# Antibody edits against a charged helical face of toxin RelG

The site on the bacterial toxin RelG poses a problem of mixed chemistry. Its helices carry lysines and arginines close to acidic residues, with nonpolar side chains lying among them. A binder covering such a surface displaces water from charged groups and has to repay that cost with interactions of its own.

The binder here is an antibody Fv. Every structure and binding outcome below comes from computation rather than experiment.

Target sequence: MAWRAELSPRALKQLSKLDKPTARRIIDYLRETASGEDPRSRGKGLTGNLAGLWRYRVGNYRIIASIEDDELLILAINIDHRSRIYR

Starting Fv: VH: QVQLVQSGAEVKKPGSSVKVSCKASGGDFSLEETSWVRQAPGQGLEYLGEVWPGLGILNYNKKFKGRVTITADKSTSTAYMELSSLRSEDTAVYYCARLGGGGLTPELNSAYWGQGTMVTVSS VL: DVVMTQSPLSLPVTLGQPASISCRSSQSLLHNDGNTLLNWFQQRPGQSPRRLIYKVSNRASGVPDRFSGSGSGTDFTLKISRVEAEDVGVYYCMQDVGDPLTFGQGTKLEIK

Modelled complex:
């Protein structure tokens, strides 16, 4: 299976505001996760009002993703500092 | 595996411009940087700037501010670097590169370099 | 700009002997994520550079284990435990913490 990672317009805008090493680290994390066999082997499924979404952690940042099994797609929809991601 | 293939050598007159292309195959062009680095004959490496096409990010080395323009065409997976107001001191080999670094595995931290484009500026 | 200073600039070595190259940065290369973003590149004669080491001490894919990196803060070292003929070339350190990216001046390794 060949998964791919993509970012929503919101996530792209969030990345564009980060310093270069941080943005690269987050992108590389997503690409590495997609290169594996199971995108859910990392991170944690969310509950409550975010049920059905997945969360990854990269340093002090959290990535909220939709894992689209039919399309073999990890879609990052929100990326922010852990103190702000649930605001 | 990523390959970066650059346009051919150029001979230019002082005061003119040069535009070097860098076509990527493999990898993910939109989510990877394409950096530009030059090397004058017998000299070291000098960073010019980079583009992150999917992020819409452009970074320039301020030493070259106003003379370097970096662009990308996502539909052809091609990055471009244009250097204007050329001087003899701009004679160098120009490289495009993916200088990634920050991933968790050696494979994601392998840098990829184009073959280089010799630009000669002479009267 | 972060200034990267290499020493020595010329390094003649006898085949089979160890080699050591120093790199010093004008400021700490420790990023606020806990990584130290110091890289080493090798450029063989007539070739494009290739990465040897990332994050101070990690070998890139396909790099022989005779290459090792060490250091912290502002002081870094690349070591070759036993120099081989294919190791001839110029070695550069590079930092990716500050903007712009900057390279050291290069160290030319030659066989005596």
């Amino acid at each position: 299976m060949a998964w791919r990672a993509e970012l929503s317009p919101r996530a792209l805008k969030q990345l564009s505001k980060l310093d270069k090493p941080t943005a690269r680290r987050i992108i590389d994390y997503l690409r590495e996760t997609a290169s594996g066999e199971d995108p859910r082997s990392r991170g944690k499924g969310l509950t409550g009002n975010l049920a059905g979404l997945w969360r990854y952690r990269v340093g002090n940042y959290r990535i909220i993703a939709s894992i689209e099994d039919d399309e073999l797609l990890i879609l990052a929809i929100n990326i922010d500092h852990r103190s702000r991601i649930y605001r | 595996q990523v390959q970066l293939v650059q346009s051919g050598a150029e001979v230019k007159k002082p005061g003119s411009s040069v535009k070097v292309s860098c076509k990527a195959s493999g990898g993910d062009f939109s989510l990877e940087e394409t950096s530009w680095v030059r090397q004058a004959p017998g000299q070291g490496l000098e960073y010019l700037g980079e583009v992150w096409p999917g992020l819409g990010i452009l970074n320039y080395n301020k030493k070259f501010k106003g003379r370097v323009t970096i662009t990308a065409d996502k539909s052809t997976s091609t990055a471009y670097m244009e250097l204007s107001s050329l001087r003899s001191e701009d004679t160098a080999v120009y490289y495009c590169a993916r200088l990634g670094g920050g991933g968790l595995t050696p494979e994601l931290n392998s840098a990829y370099w184009g073959q280089g484009t010799m630009v000669t500026v002479s009267s | 700009d972060v200034v990267m200073t290499q020493s020595p600039l010329s390094l003649p070595v006898t085949l089979g002997q160890p080699a050591s190259i120093s790199c010093r940065s004008s400021q700490s290369l420790l990023h606020n994520d806990g990584n130290t973003l110091l890289n080493w590149f090798q450029q063989r004669p007539g070739q494009s550079p290739r990465r040897l080491i990332y994050k101070v001490s990690n070998r890139a894919s396909g790099v022989p284990d005779r290459f090792s990196g060490s250091g912290s803060g502002t002081d870094f070292t690349l070591k070759i435990s036993r120099v081989e003929a294919e190791d001839v070339g110029v070695y550069y350190c590079m930092q990716d913490v500050g903007d712009p990216l900057t390279f050291g001046q290069g160290t030319k390794l030659e066989i005596k």

Binder residues carry the prefix H: (heavy chain) or L: (light chain), and unprefixed residues belong to RelG. Numbering is sequential along each chain. Each mutant is compared with the parent sequence, meaning the best design up to that point.

## H:Leu108Ile

Q: Would the Fv be predicted to bind better or worse after H:Leu108Ile?

A: Better. In CDR-H3, leucine rests against only Glu32 of the target, whereas isoleucine also reaches Asp28 and Arg31. New backbone hydrogen bonds run from H:Gly102 to Asp28 and from H:Leu104 to Glu32, although H:Trp52 loses contact with Lys20. The differently branched side chain may seat the loop more closely along the helix. The edit is kept.

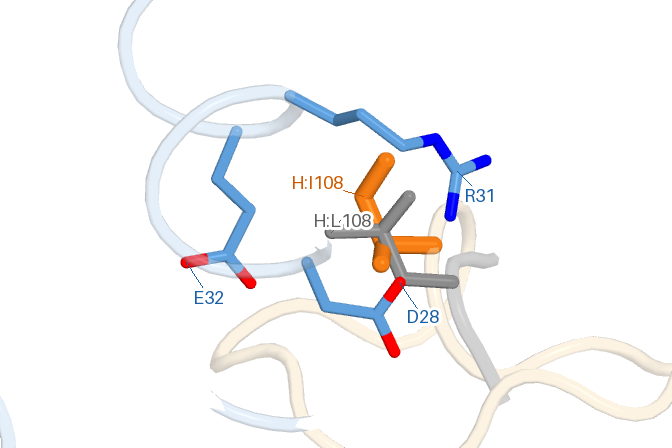
H:Leu108Ile beside Asp28, Arg31 and Glu32, with the old side chain gray, the new one orange and target residues blue. In every panel, a dashed line is a polar contact in that particular model; a bond that most other predictions lack is treated as absent in the text.

## L:Asn35Leu

Q: Is the L:Asn35Leu mutant expected to bind worse than the parent sequence?

A: Yes, worse. This CDR-L1 asparagine only grazes Arg25. The mutant cannot be placed on the target with confidence, so its contacts offer no explanation. Asparagine stays.

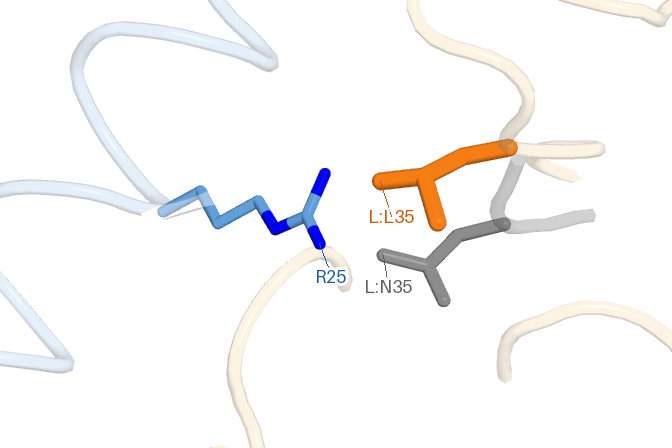
L:Asn35Leu with target Arg25.

## H:Ile57Lys

Q: Is H:Ile57Lys predicted to be affinity-enhancing, affinity-reducing or neutral?

A: Strongly affinity-enhancing, in the model. The CDR-H2 isoleucine lies against Ser16. Lysine preserves that contact and adds a hydrogen bond to the serine's backbone, which a hydrocarbon side chain cannot make. That bond probably accounts for the gain, which comes even though H:Leu31 parts from Ile27. Lysine joins the parent sequence.

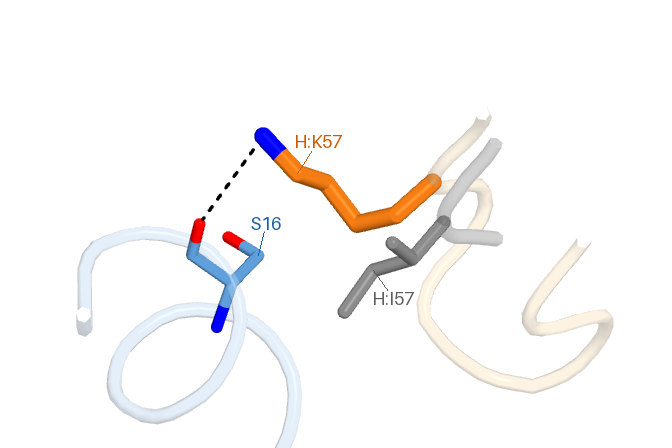
H:Ile57Lys with target Ser16.

## H:Gly102Arg

Q: Does modelled binding get better or worse after H:Gly102Arg?

A: Far worse. The CDR-H3 glycine hydrogen-bonds through its backbone to Asp28. Arginine gives that up, bonds to the backbone of Pro21 and lies against Pro21, Arg24 and Arg25, while L:Asp33 gains a backbone hydrogen bond to Arg25. The lost bond and a positive charge placed beside Arg24 seem to outweigh these additions. Glycine is retained.

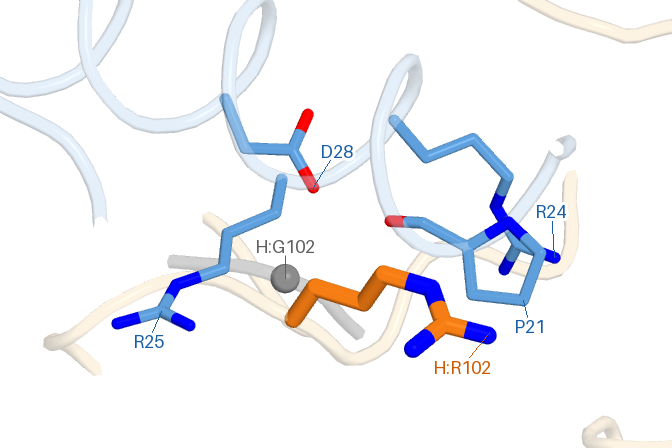
H:Gly102Arg with target Pro21, Arg24, Arg25 and Asp28.

## H:Glu32Arg + L:Asn35Glu

Q: Is H:Glu32Arg + L:Asn35Glu predicted to bind worse than the parent sequence?

A: Yes, worse. H:Glu32, in CDR-H1, forms a salt bridge with Arg31. Arginine bridges to Asp28 instead but remains against Arg31, now a like charge. At L:35, glutamate skims Arg25 much as asparagine does. Repulsion from Arg31 is a plausible cause, though the pair does not separate the two edits. Neither is kept.

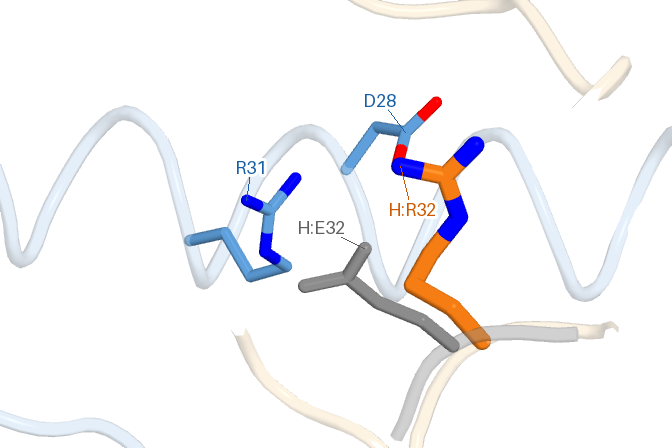
H:Glu32Arg with target Asp28 and Arg31.

## H:Trp52Phe

Q: Should H:Trp52Phe be classed as enhancing, reducing or neutral for predicted affinity?

A: Sharply reducing. The CDR-H2 tryptophan spreads over Ala23, Arg24 and Ile27, and phenylalanine holds on to Ile27 alone. A new backbone hydrogen bond from L:Asp33 to Arg25 does not compensate. This stretch of helix appears to need the breadth of the indole ring, so tryptophan remains.

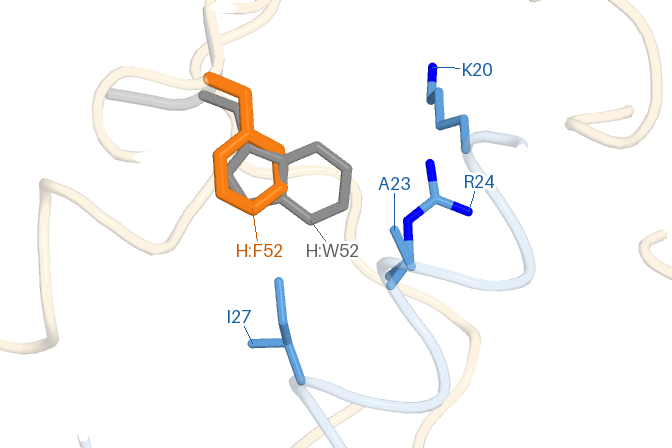
H:Trp52Phe with target Lys20, Ala23, Arg24 and Ile27.

## H:Gly54Ala

Q: Would the Fv be expected to bind better or worse after H:Gly54Ala?

A: Better. Glycine and alanine both just brush Leu12 from CDR-H2, so the contacts do not explain the gain. Alanine restricts backbone motion and might steady the loop. It is carried forward.

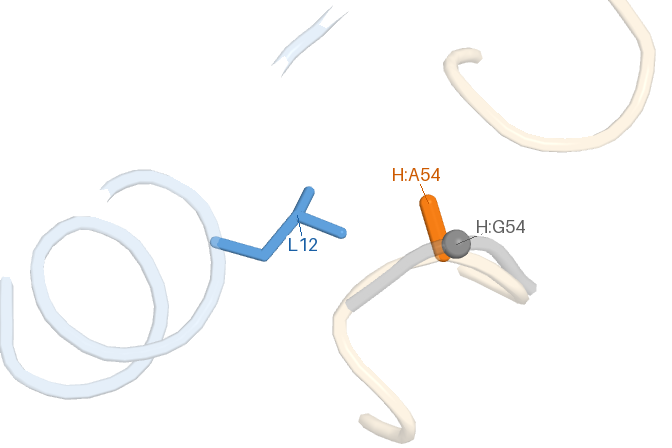
H:Gly54Ala with target Leu12.

## H:Ile108Phe + L:Val97Ile

Q: Is computed binding worse for H:Ile108Phe + L:Val97Ile than for the parent sequence?

A: No, it is better. Phenylalanine keeps isoleucine's contacts with Arg31 and Glu32 and trades Asp28 for Ser35, farther along the helix. Its flat ring may suit the hydrocarbon stems of the charged side chains. In CDR-L3, valine has no lasting contact with the target, while isoleucine just reaches Pro21. Neither edit can be credited alone, and both are kept.

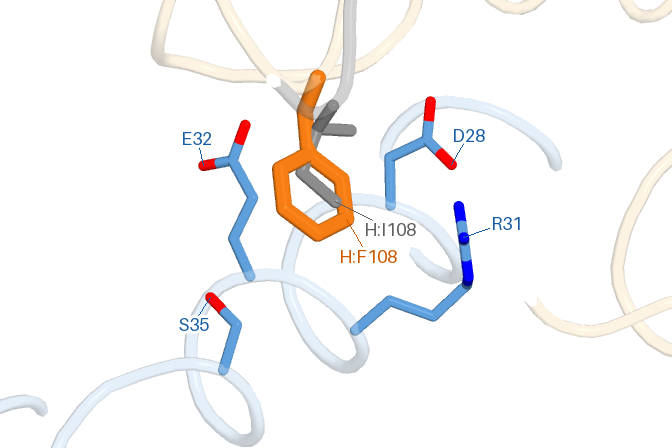
H:Ile108Phe with target Asp28, Arg31, Glu32 and Ser35.

## H:Thr105Arg + L:Asp33Trp

Q: Does H:Thr105Arg + L:Asp33Trp enhance predicted affinity, reduce it or leave it unchanged?

A: It reduces it greatly. H:Thr105, in CDR-H3, hydrogen-bonds to Glu32 through both backbone and side chain, whereas arginine merely skirts Glu32 and Ser35. In CDR-L1, tryptophan covers Pro21, Thr22 and Arg25 but forfeits the aspartate's salt bridge with Arg25. H:Trp52 regains Lys20, while H:Leu31 leaves Arg31 and H:Leu104 leaves Tyr29. Added bulk apparently cannot replace the polar bonds, though each edit's share is unknown. Both are dropped.

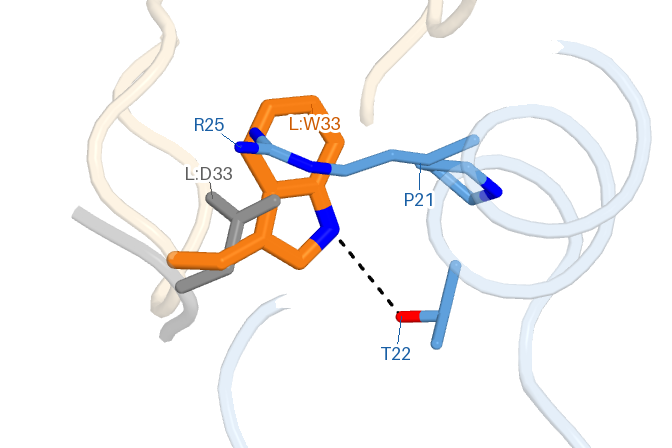
L:Asp33Trp with target Pro21, Thr22 and Arg25.

## H:Glu32Gly

Q: Would predicted binding be better or worse after H:Glu32Gly?

A: Worse. Glycine loses the salt bridge and hardly meets Arg31, which now has the positive H:Arg98 nearby. Backbone hydrogen bonds from H:Leu31 to Arg24 and from H:Gly103 to Asp28 also disappear, as H:Leu31 picks up Ala5 and H:Leu55 shifts from Leu12 to Ile27. Together with the earlier charge reversal, this suggests that Arg31 needs an acidic partner. Glutamate stays.

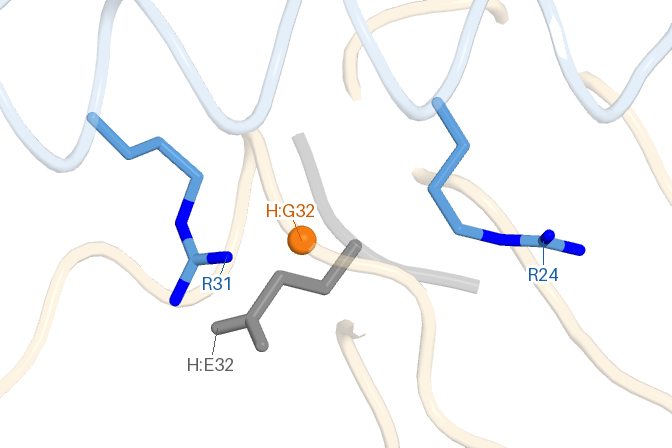
H:Glu32Gly with target Arg24 and Arg31.

## L:Asn35Gln

Q: Is the L:Asn35Gln mutant modelled as a worse binder than the parent sequence?

A: No, they are comparable. The longer glutamine settles against Arg25, which asparagine scarcely reaches, but the added contact brings no evident benefit. Keeping a neutral amide may be why it is tolerated where leucine is not. The parent sequence is unchanged.

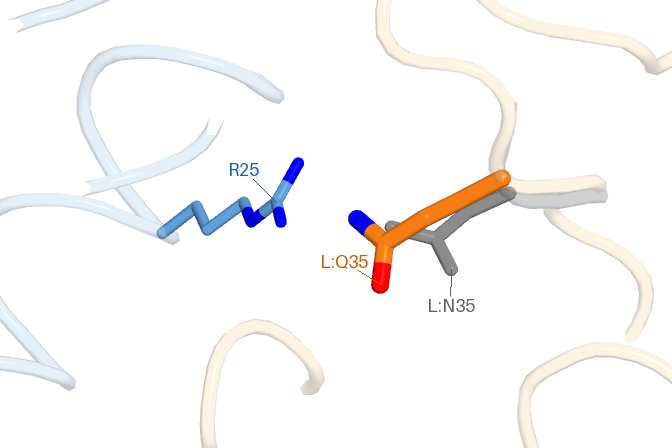
L:Asn35Gln with target Arg25.

## H:Ala54Phe

Q: Is the computed effect of H:Ala54Phe on affinity enhancing, reducing or neutral?

A: Strongly reducing. Where alanine only brushes Leu12, phenylalanine engages the nonpolar patch of Leu7, Leu12, Leu15 and Ile27. However, H:Leu31 loses its contact with Leu7 and its backbone hydrogen bond to Arg24, and H:Lys57 no longer nestles against Ser16. The ring matches the patch chemically but seems to displace its neighbours. Alanine is retained.

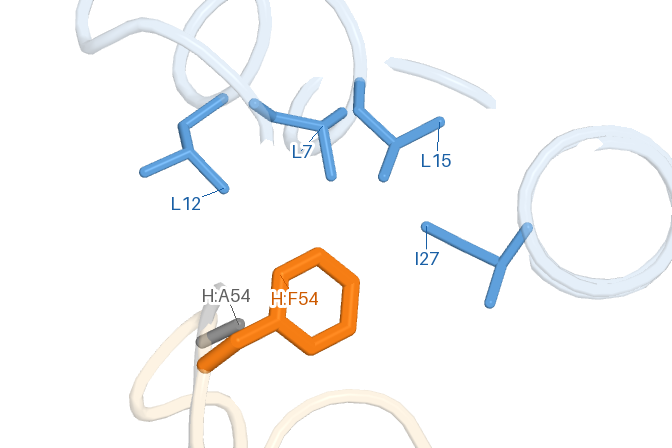
H:Ala54Phe with target Leu7, Leu12, Leu15 and Ile27.

## H:Phe108Glu

Q: Is the Fv expected to bind better or worse after H:Phe108Glu?

A: Worse. Phenylalanine spans Arg31, Glu32 and Ser35, but glutamate meets only Glu32, acid against acid. H:Thr105 loses its hydrogen bonds to that residue, H:Leu104 leaves Tyr29, and H:Glu32 ends up near the target's similarly charged Asp28. Repulsion probably unsettles CDR-H3, and the edit is discarded.

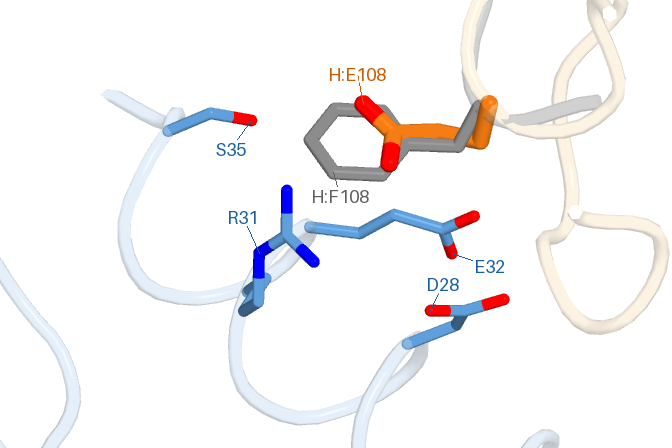
H:Phe108Glu with target Asp28, Arg31, Glu32 and Ser35.

## H:Asp28Ser + H:Phe108Leu

Q: Is H:Asp28Ser + H:Phe108Leu predicted to bind worse than the parent sequence?

A: Yes, worse. H:Asp28, in CDR-H1, has glancing contact with Ala5 and Arg31, and serine keeps only the latter. Leucine at H:108 holds Arg31 and Glu32 but misses Ser35. L:Asp96 gains a salt bridge with Arg24, yet H:Leu31 loses its backbone bond to Arg24, H:Leu104 its contact with Tyr29, and H:Thr105 its side-chain bond to Glu32. The result fits leucine's earlier showing against isoleucine, although the serine may contribute. Neither edit is kept.

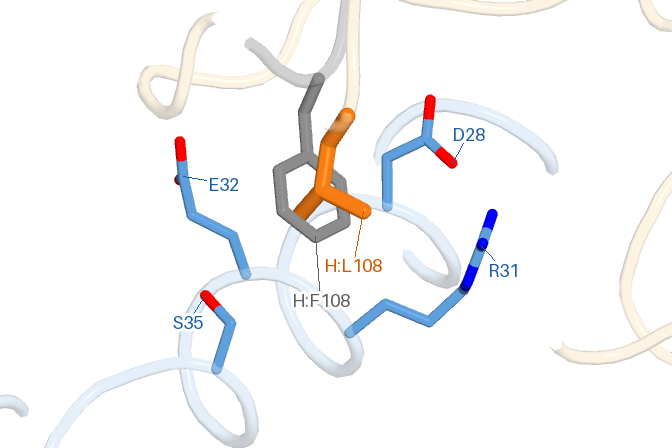
H:Phe108Leu with target Asp28, Arg31, Glu32 and Ser35.

## H:Trp52Leu + H:Ala54Leu

Q: Should H:Trp52Leu + H:Ala54Leu be classed as enhancing, reducing or neutral for modelled affinity?

A: Greatly reducing. At H:52, tryptophan's coverage of Ala23, Arg24 and Ile27 shrinks to a faint touch on Ile27. At H:54, leucine presses against Leu7 and Leu12, while H:Leu31 again loses Leu7. H:Leu55 gains Ser16, but the salt bridge from H:Glu33 to Lys20 and the hydrogen bond from H:Lys57 to Ser16 break. Both edits echo unfavorable single changes, so either could be responsible. The parent sequence stands.

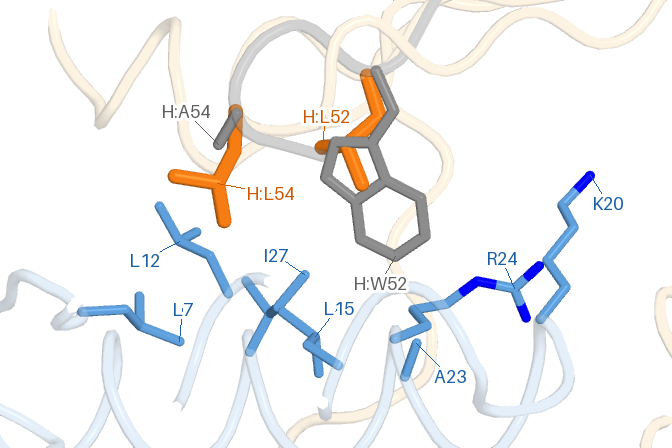
H:Trp52Leu + H:Ala54Leu with target Leu7, Leu12, Leu15, Lys20, Ala23, Arg24 and Ile27.

## H:Gly54Ala + H:Ile57Lys + H:Leu108Phe + L:Val97Ile

The best design overall differs from the start by these four edits. It is predicted to bind far better, and its interface is modelled with confidence.

Final Fv: VH: QVQLVQSGAEVKKPGSSVKVSCKASGGDFSLEETSWVRQAPGQGLEYLGEVWPALGKLNYNKKFKGRVTITADKSTSTAYMELSSLRSEDTAVYYCARLGGGGLTPEFNSAYWGQGTMVTVSS VL: DVVMTQSPLSLPVTLGQPASISCRSSQSLLHNDGNTLLNWFQQRPGQSPRRLIYKVSNRASGVPDRFSGSGSGTDFTLKISRVEAEDVGVYYCMQDIGDPLTFGQGTKLEIK

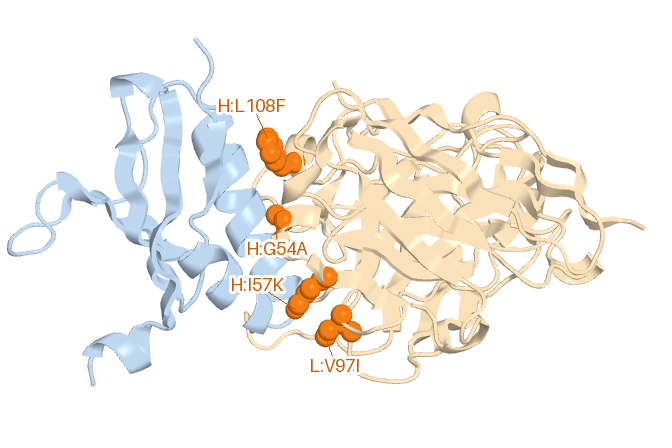
The whole final complex, with RelG pale blue, the Fv pale orange and the side chains that differ from the start as orange spheres.

## What RelG wants from a binder

The predictions favor acidic side chains opposite the target's basic ones: H:Glu32 for Arg31, H:Glu33 for Lys20 and Arg24, H:Glu50 for Lys20, and L:Asp33 for Arg25. Among these they favor a broad tryptophan at H:52, with H:Leu31 and H:Leu55 covering the target's leucines. Lysine at H:57, which bonds to the Ser16 backbone, gives the largest predicted gain. L:His31 and L:Leu37 complete the interface around Pro21.

In CDR-H3, the favored arrangement has H:Gly102 through H:Thr105 hydrogen-bonding to Asp28 and Glu32. A nonpolar side chain lies along the helix from H:108, with phenylalanine, accompanied by L:Ile97, faring best.

The predictions argue against like charges near Arg24, Arg31 or Glu32, a smaller residue at H:52, leucine in place of the amide at L:35, and bulk at H:54, where alanine does best. New contacts on this surface tend to be a poor trade when they cost existing hydrogen bonds or salt bridges.